# Designing a minibinder for a UPF0033 protein

The target is a bacterial UPF0033 domain-containing protein.

Target sequence: MSSDRIVDARGLSCPQPVLMTRRALEESGDLPLTVLVSTVTSRENVIRFGTSKGLKVSFEETPEGDFRVTFSR

Starting minibinder: SMTLRDLVRKVLAALAVAEKLDDEDKVMDVFEYMHKQVMIHFAQNGTGDPGAQRIHSLVAEGVNADSLRKKKAAVKKAKRYAKQL

This is the structural model for those sequences.
């Protein structure tokens, strides 16, 4: 499995990005996991969710104005 | 078709279950169930009902709460507001 575990939650309304992230982590514990979101609110909620699970979390803004949130151990 | 009254009834029953749980993931399962009920209501009726919008916001708050304590607080808050609908 390459480093391409991606959850694409762009354009989805709260709380779907967190629910999709939860499902991805339940399906596999493999990291890193990247979650794509469209808003600062979704970014913060996904970050908070990952932190609550004990994961290291970083993010970056894409050229299109979306966010990539990355989870690692 | 799931009316607002049907949605409120399903949500109140689910919140009663969540009040008795002491496991964050099990409480999250209940919030996910309630979110599904809101989405069914929206699919059948549109998103314009203020009561359904309020339930949606309360459920989202519970999903995003990042501890058992905060999720249980969200359960109590959602119960209070849903009873007024």
């Amino acid at each position: 499995m390459s480093s391409d575990r991606i959850v694409d939650a762009r354009g989805l309304s709260c709380p779907q990005p967190v629910l999709m992230t939860r499902r991805a982590l339940e399906e596999s514990g493999d990291l890193p996991l990247t979650v794509l979101v469209s808003t600062v609110t979704s970014r913060e909620n996904v970050i908070r969710f990952g932190t609550s699970k004990g994961l290291k979390v970083s993010f970056e803004e894409t050229p299109e104005g979306d966010f990539r949130v990355t989870f690692s151990r | 078709s799931m009316t607002l009254r049907d949605l409120v009834r399903k949500v109140l029953a689910a919140l009663a279950v969540a009040e008795k749980l002491d496991d964050e993931d099990k409480v999250m399962d209940v919030f996910e169930y309630m979110h599904k009920q809101v989405m069914i209501h929206f699919a059948q009726n549109g998103t314009g009902d203020p009561g359904a919008q309020r339930i949606h916001s309360l459920v989202a708050e519970g999903v995003n709460a990042d501890s058992l304590r905060k999720k249980k607080a969200a359960v109590k808050k959602a119960k209070r507001y849903a009873k007024q609908l």

All structures are computed rather than measured, and each change in binding reflects how a structure prediction model scores that variant's interface.

## The two helices facing the target's P15 and R22

Round 1 makes the replacement A60->D in binder helix 3, and it is predicted to diminish binding greatly. The alanine rests against C14 and P15 in a target loop, whereas the aspartate variant cannot be placed on the target with confidence. A carboxylate is costly to strip of water, so it probably suits this close, largely nonpolar contact poorly.

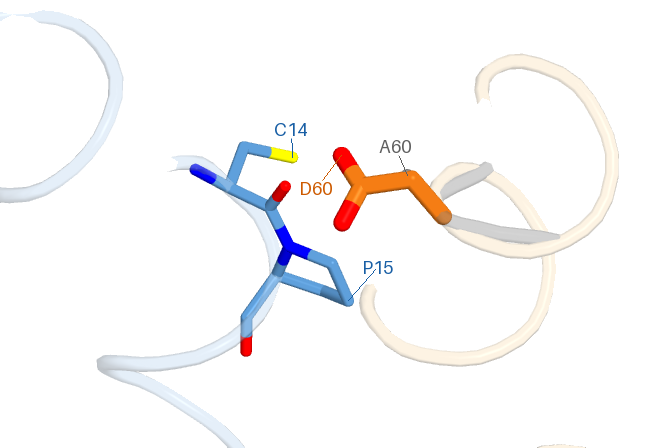
A60->D overlaid on the earlier pose, with the old side chain gray, the new one orange, and target C14 and P15 blue. Here and below, any dashes link polar atoms that lie close in one sampled model; only those that persist from model to model count as bonds in the text.

In round 2, M28->E in binder helix 2 is far inferior by the score. The methionine lies against target R22, and with glutamate no reliable binding arrangement emerges. An acid beside an arginine can look attractive, but this position seems to need nonpolar packing more than another charge.

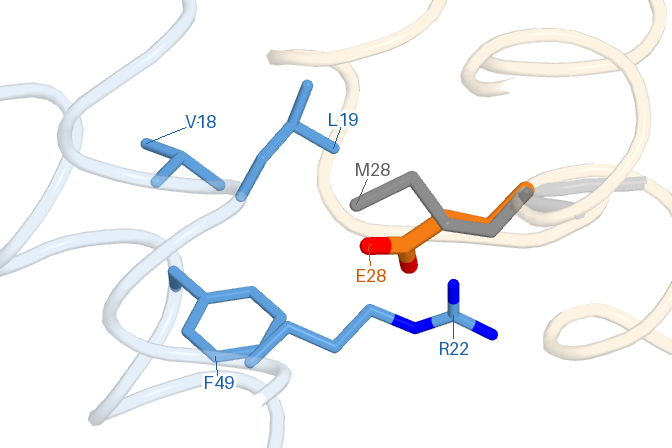
M28->E overlaid on the earlier pose, with target V18, L19, R22 and F49.

Round 3 tries D25->Y, also in helix 2, and the variant is expected to be a weaker binder. Binder D25 makes a backbone hydrogen bond to target R22 and a salt bridge with target K53. Tyrosine keeps the hydrogen bond but gives up the bridge, which is the likely cost. A hydrogen bond from binder H56 to the backbone of target C14 also disappears.

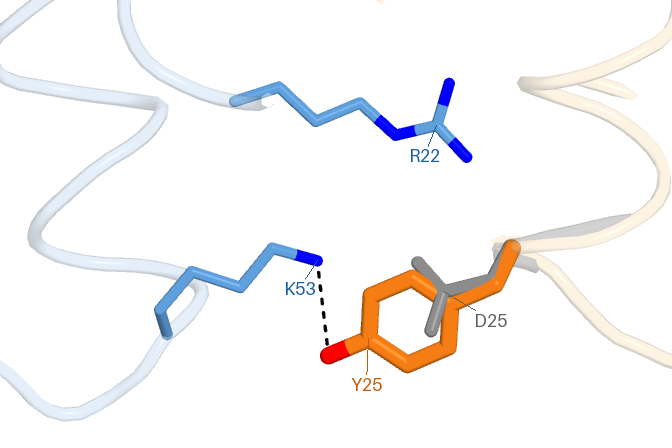
D25->Y beside target R22 and K53.

D29->E, in round 4, is predicted to be neutral. The aspartate, on helix 2, forms a salt bridge with target R22, while the longer glutamate only grazes that arginine. Binder H56 again loses its hydrogen bond. The contacts do not explain why these losses cost so little, and the starting sequence remains the working design.

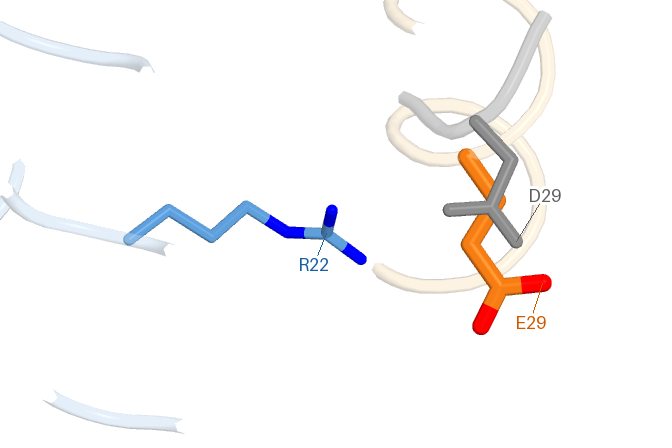
D29->E beside target R22.

Round 5 brings A60->F, which is predicted to be strongly deleterious. Alanine's contact with target C14 and P15 gives way to a complex too uncertain to interpret. Phenylalanine is nonpolar but far larger than alanine, suggesting that there is little room between helix 3 and this loop.

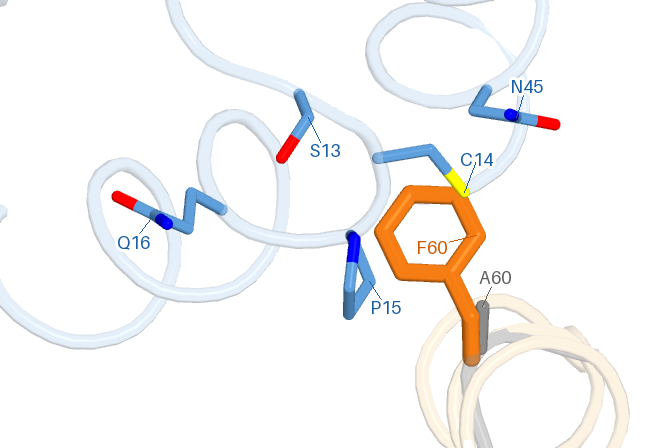
A60->F overlaid on the earlier pose, with target S13, C14, P15, Q16 and N45.

With D25->W, round 6 yields what is expected to be a much weaker binder. Where aspartate engages target R22 and K53, tryptophan leaves the binder without a dependable placement. Like tyrosine, it removes a negative charge facing two basic residues, and its larger ring may be harder still to accommodate.

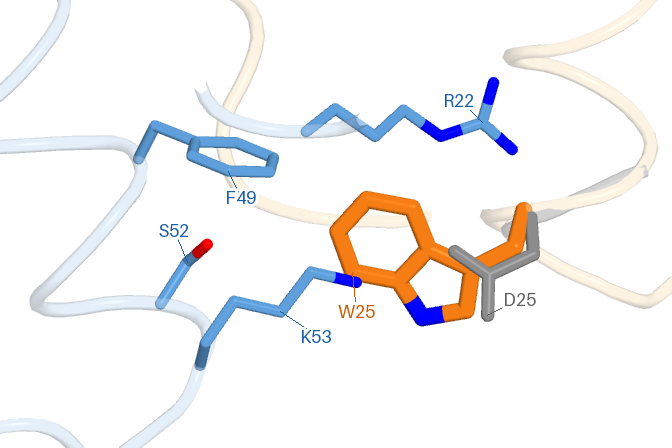
D25->W overlaid on the earlier pose, with target R22, F49, S52 and K53.

Round 7 tests A60->S, and it is predicted to boost binding greatly. Serine stays against target P15 but loses alanine's contact with C14, and binder H56 no longer bonds to the C14 backbone. Being small and uncharged, serine plausibly fits where aspartate and phenylalanine do not, yet the contacts do not explain its advantage over alanine. S60 enters the working design.

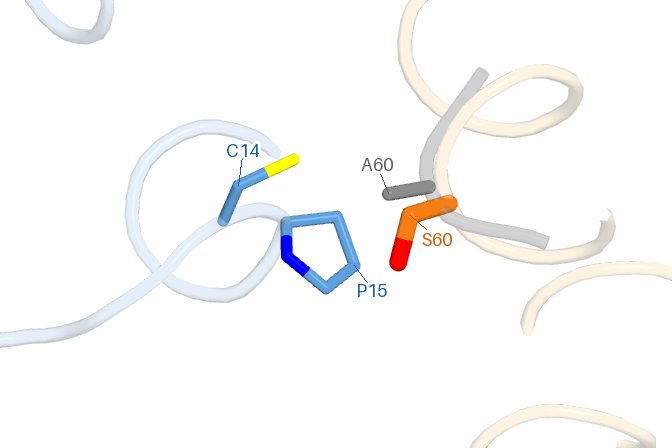
A60->S beside target C14 and P15.

In round 8, M28->F is superior by the score. Methionine leans only on target R22, whereas phenylalanine reaches target L19 and F49 as well. The broad ring probably covers more nonpolar surface while still lying along the arginine, a reading that also fits the poor showing of glutamate here. F28 is carried forward with S60.

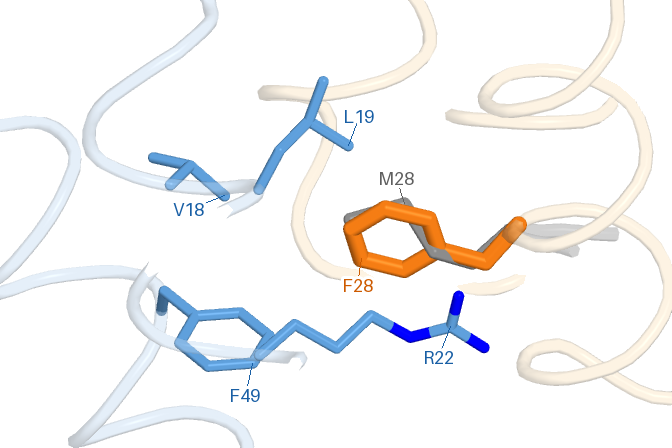
M28->F among target V18, L19, R22 and F49.

Round 9 makes D25->Q, which is predicted to diminish binding sharply. In the working design, binder D25 now forms salt bridges with both R22 and K53 of the target, alongside its backbone hydrogen bond to R22. The glutamine variant cannot be positioned reliably. Since a polar amide fares poorly, as both aromatic rings do, the shared problem is probably the missing charge.

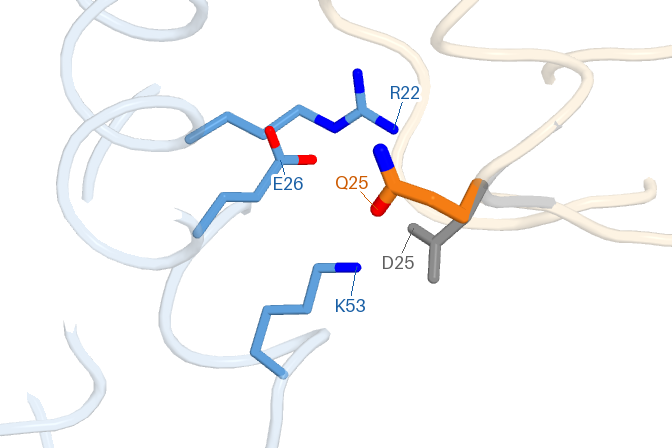
D25->Q overlaid on the earlier pose, with target R22, E26 and K53.

## The end of binder helix 3

N64->Y, in round 10, is far inferior by the score. Asparagine contacts only target N45. Tyrosine adds target C14, P15 and V18, and the hydrogen bond from binder H56 to the C14 backbone returns. These gains do not explain the outcome. The large ring may sit awkwardly between the two proteins, and touching more residues does not guarantee a better fit.

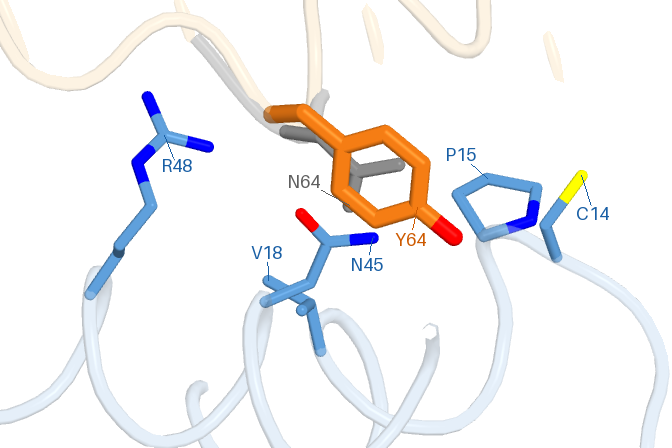
N64->Y among target C14, P15, V18, N45 and R48.

Round 11 tries V63->I, with essentially no change in predicted binding. Valine and isoleucine both nestle against target P15, V18 and L19. Both are branched and nonpolar, and the extra carbon reaches no new partner, so this hydrophobic patch seems to accept either. The working design keeps V63.

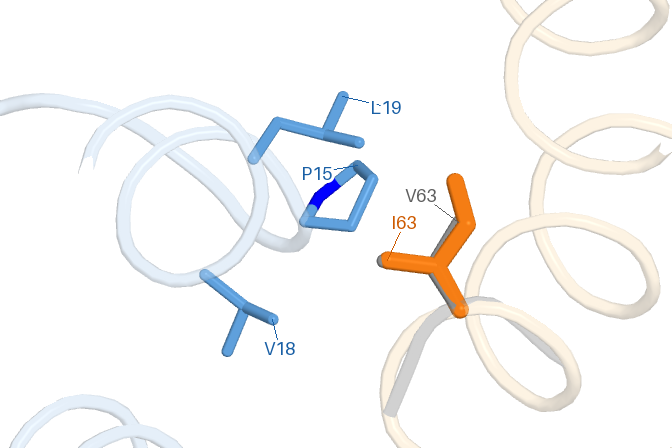
V63->I beside target P15, V18 and L19.

In round 12, N64->V is predicted to be beneficial. Valine retains asparagine's contact with target N45 and adds P15 and V18, joining binder V63 on the hydrophobic patch. Tyrosine reaches these residues too, so valine's advantage probably lies in covering them with a compact, wholly nonpolar side chain. V64 joins F28 and S60 in the working design.

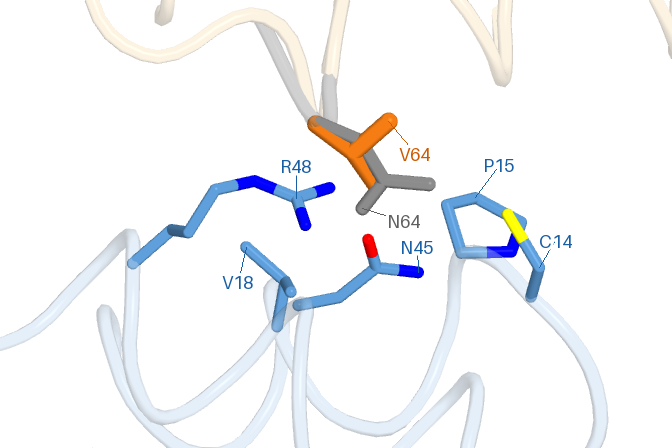
N64->V among target C14, P15, V18, N45 and R48.

## Binder helix 2 along the target's R22 and R23

Round 13 introduces E32->M, and the variant is expected to be a much weaker binder. At this stage binder E32 lies against target L19 and forms salt bridges with R22 and R23. Methionine preserves only the leucine contact, and binder D25 also loses its backbone hydrogen bond to target R22. Packing alone apparently cannot stand in for a carboxylate paired with both arginines.

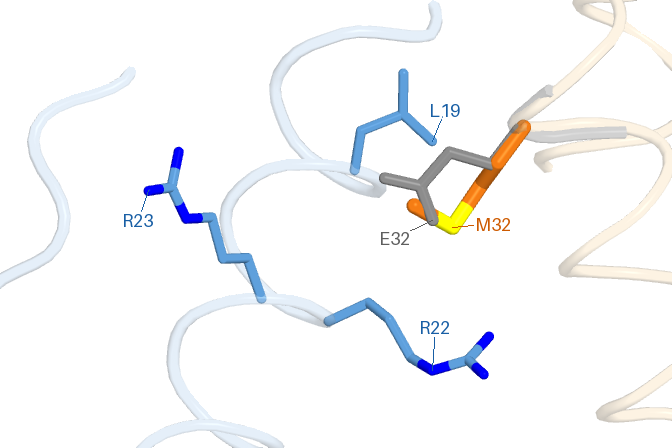
E32->M beside target L19, R22 and R23.

D29->Q, in round 14, is predicted to be deleterious. Binder D29 pairs with target R22 while sitting near the like-charged target E26, but glutamine makes no lasting contact. Elsewhere, binder D25 loses its hydrogen bond to R22, E32 its bridge to R22, and F28 its contact with target F49. Binder E24 gains bridges to target R22 and K53, while binder K71 brings a positive charge near R22. The aspartate may therefore help organize the whole network around this arginine.

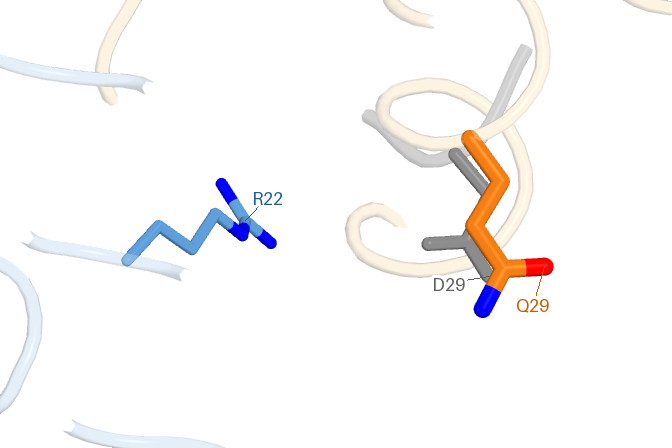
D29->Q beside target R22.

Round 15 tests K36->M, which comes out about level by the score. The lysine only brushes target R23, and methionine finds no consistent partner. Removing a positive charge near an arginine could relieve repulsion, but this position seems too peripheral for that to matter. K36 stays.

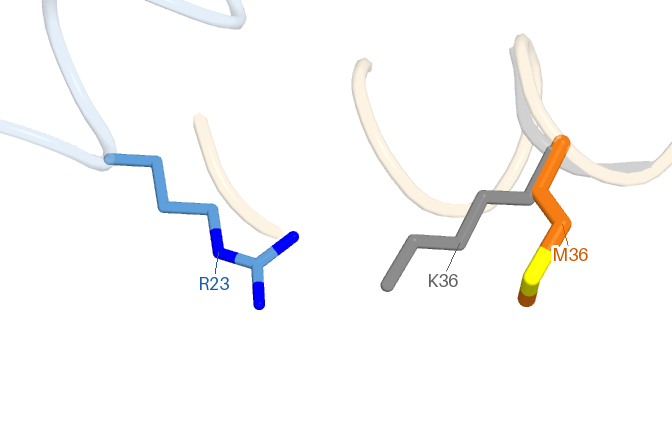
K36->M beside target R23.

Round 16 repeats D29->E on the current working design, where it is predicted to diminish binding. Glutamate loses the salt bridge with target R22 yet remains near target E26. Binder D25 gains packing against R22, but binder E32 loses its bridge to that arginine and binder F28 parts from target F49. The same replacement is neutral in round 4, so the surrounding interface may have become less tolerant of the longer acid.

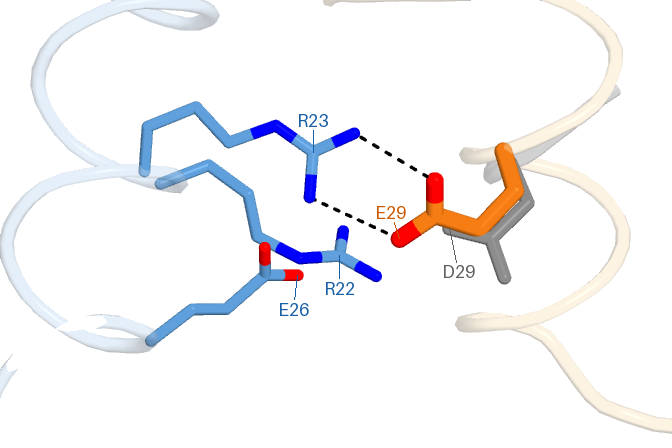
D29->E beside target R22, R23 and E26.

## Around the target's P15

In round 17, H35->F on helix 2 is predicted to be neutral. Histidine rests on target P15 and L19. Phenylalanine keeps both and adds target Q16, while binder V64 loses touch with P15. Either flat ring seems able to cover this surface, and the small gain and loss may cancel. H35 is retained.

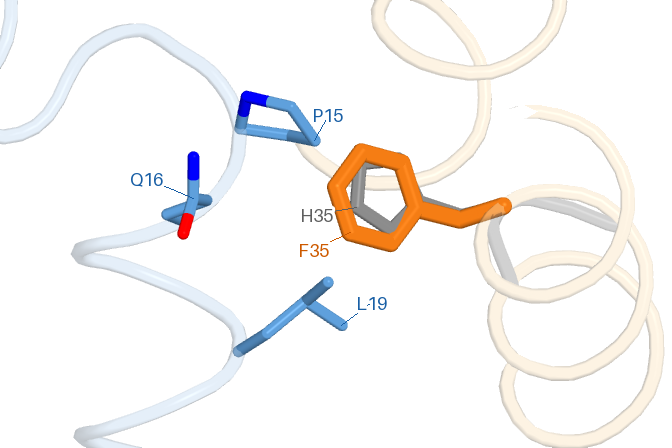
H35->F beside target P15, Q16 and L19.

Round 18 makes the reversal S60->A, and predicted binding is about unchanged. Serine contacts target P15, and alanine contacts both C14 and P15. The large advantage of serine in round 7 thus does not carry over to this setting. One possibility is that F28 and V64 now hold the interface well enough for either small residue to serve. S60 stays.

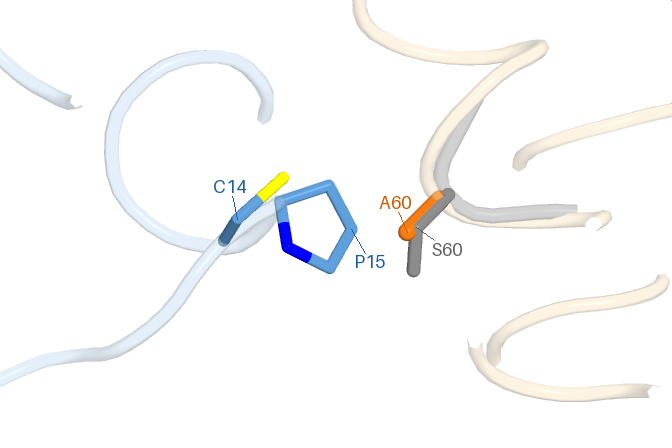
S60->A beside target C14 and P15.

## The interface as a whole

The best design overall carries M28->F, A60->S and N64->V. It is far superior to the starting design by the score, and its interface is predicted with confidence.

Final minibinder: SMTLRDLVRKVLAALAVAEKLDDEDKVFDVFEYMHKQVMIHFAQNGTGDPGAQRIHSLVSEGVVADSLRKKKAAVKKAKRYAKQL

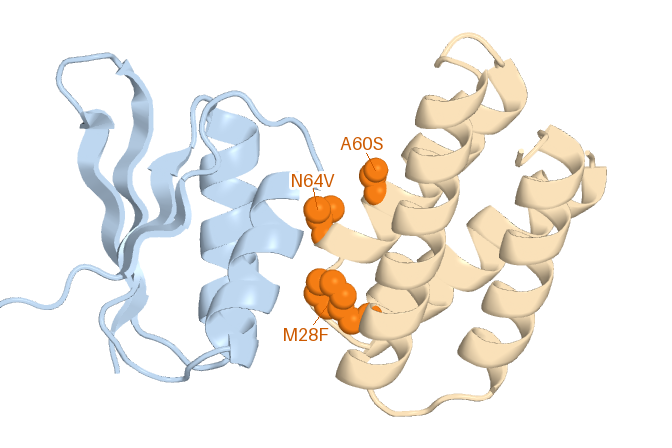
The final complex, with the target pale blue, the binder pale orange, and side chains that differ from the start as orange spheres.

On binder helix 2, the predictions favor acids facing the target's basic residues: D25 against R22 and K53, D29 against R22, and E32 against R22 and R23. Every uncharged replacement tried at these positions diminishes predicted binding, and at position 29 the final interface prefers aspartate even to glutamate. Binder position 28 instead favors a nonpolar side chain, with phenylalanine the best of those tried, lying against target R22 and F49 in the final complex.

On binder helix 3, the predictions favor compact side chains over the patch formed by target P15, V18 and L19. That means serine or alanine at position 60, valine or isoleucine at 63, and valine at 64. From helix 2, histidine or phenylalanine at position 35 covers the same patch, while position 36 seems to matter little. Binder D66 touches target R48, but its importance is untested.

The choices to avoid, as far as these predictions go, are removing the acids at binder positions 25, 29 and 32, adding an acid at 28 or 60, and placing a large aromatic ring at 60 or 64.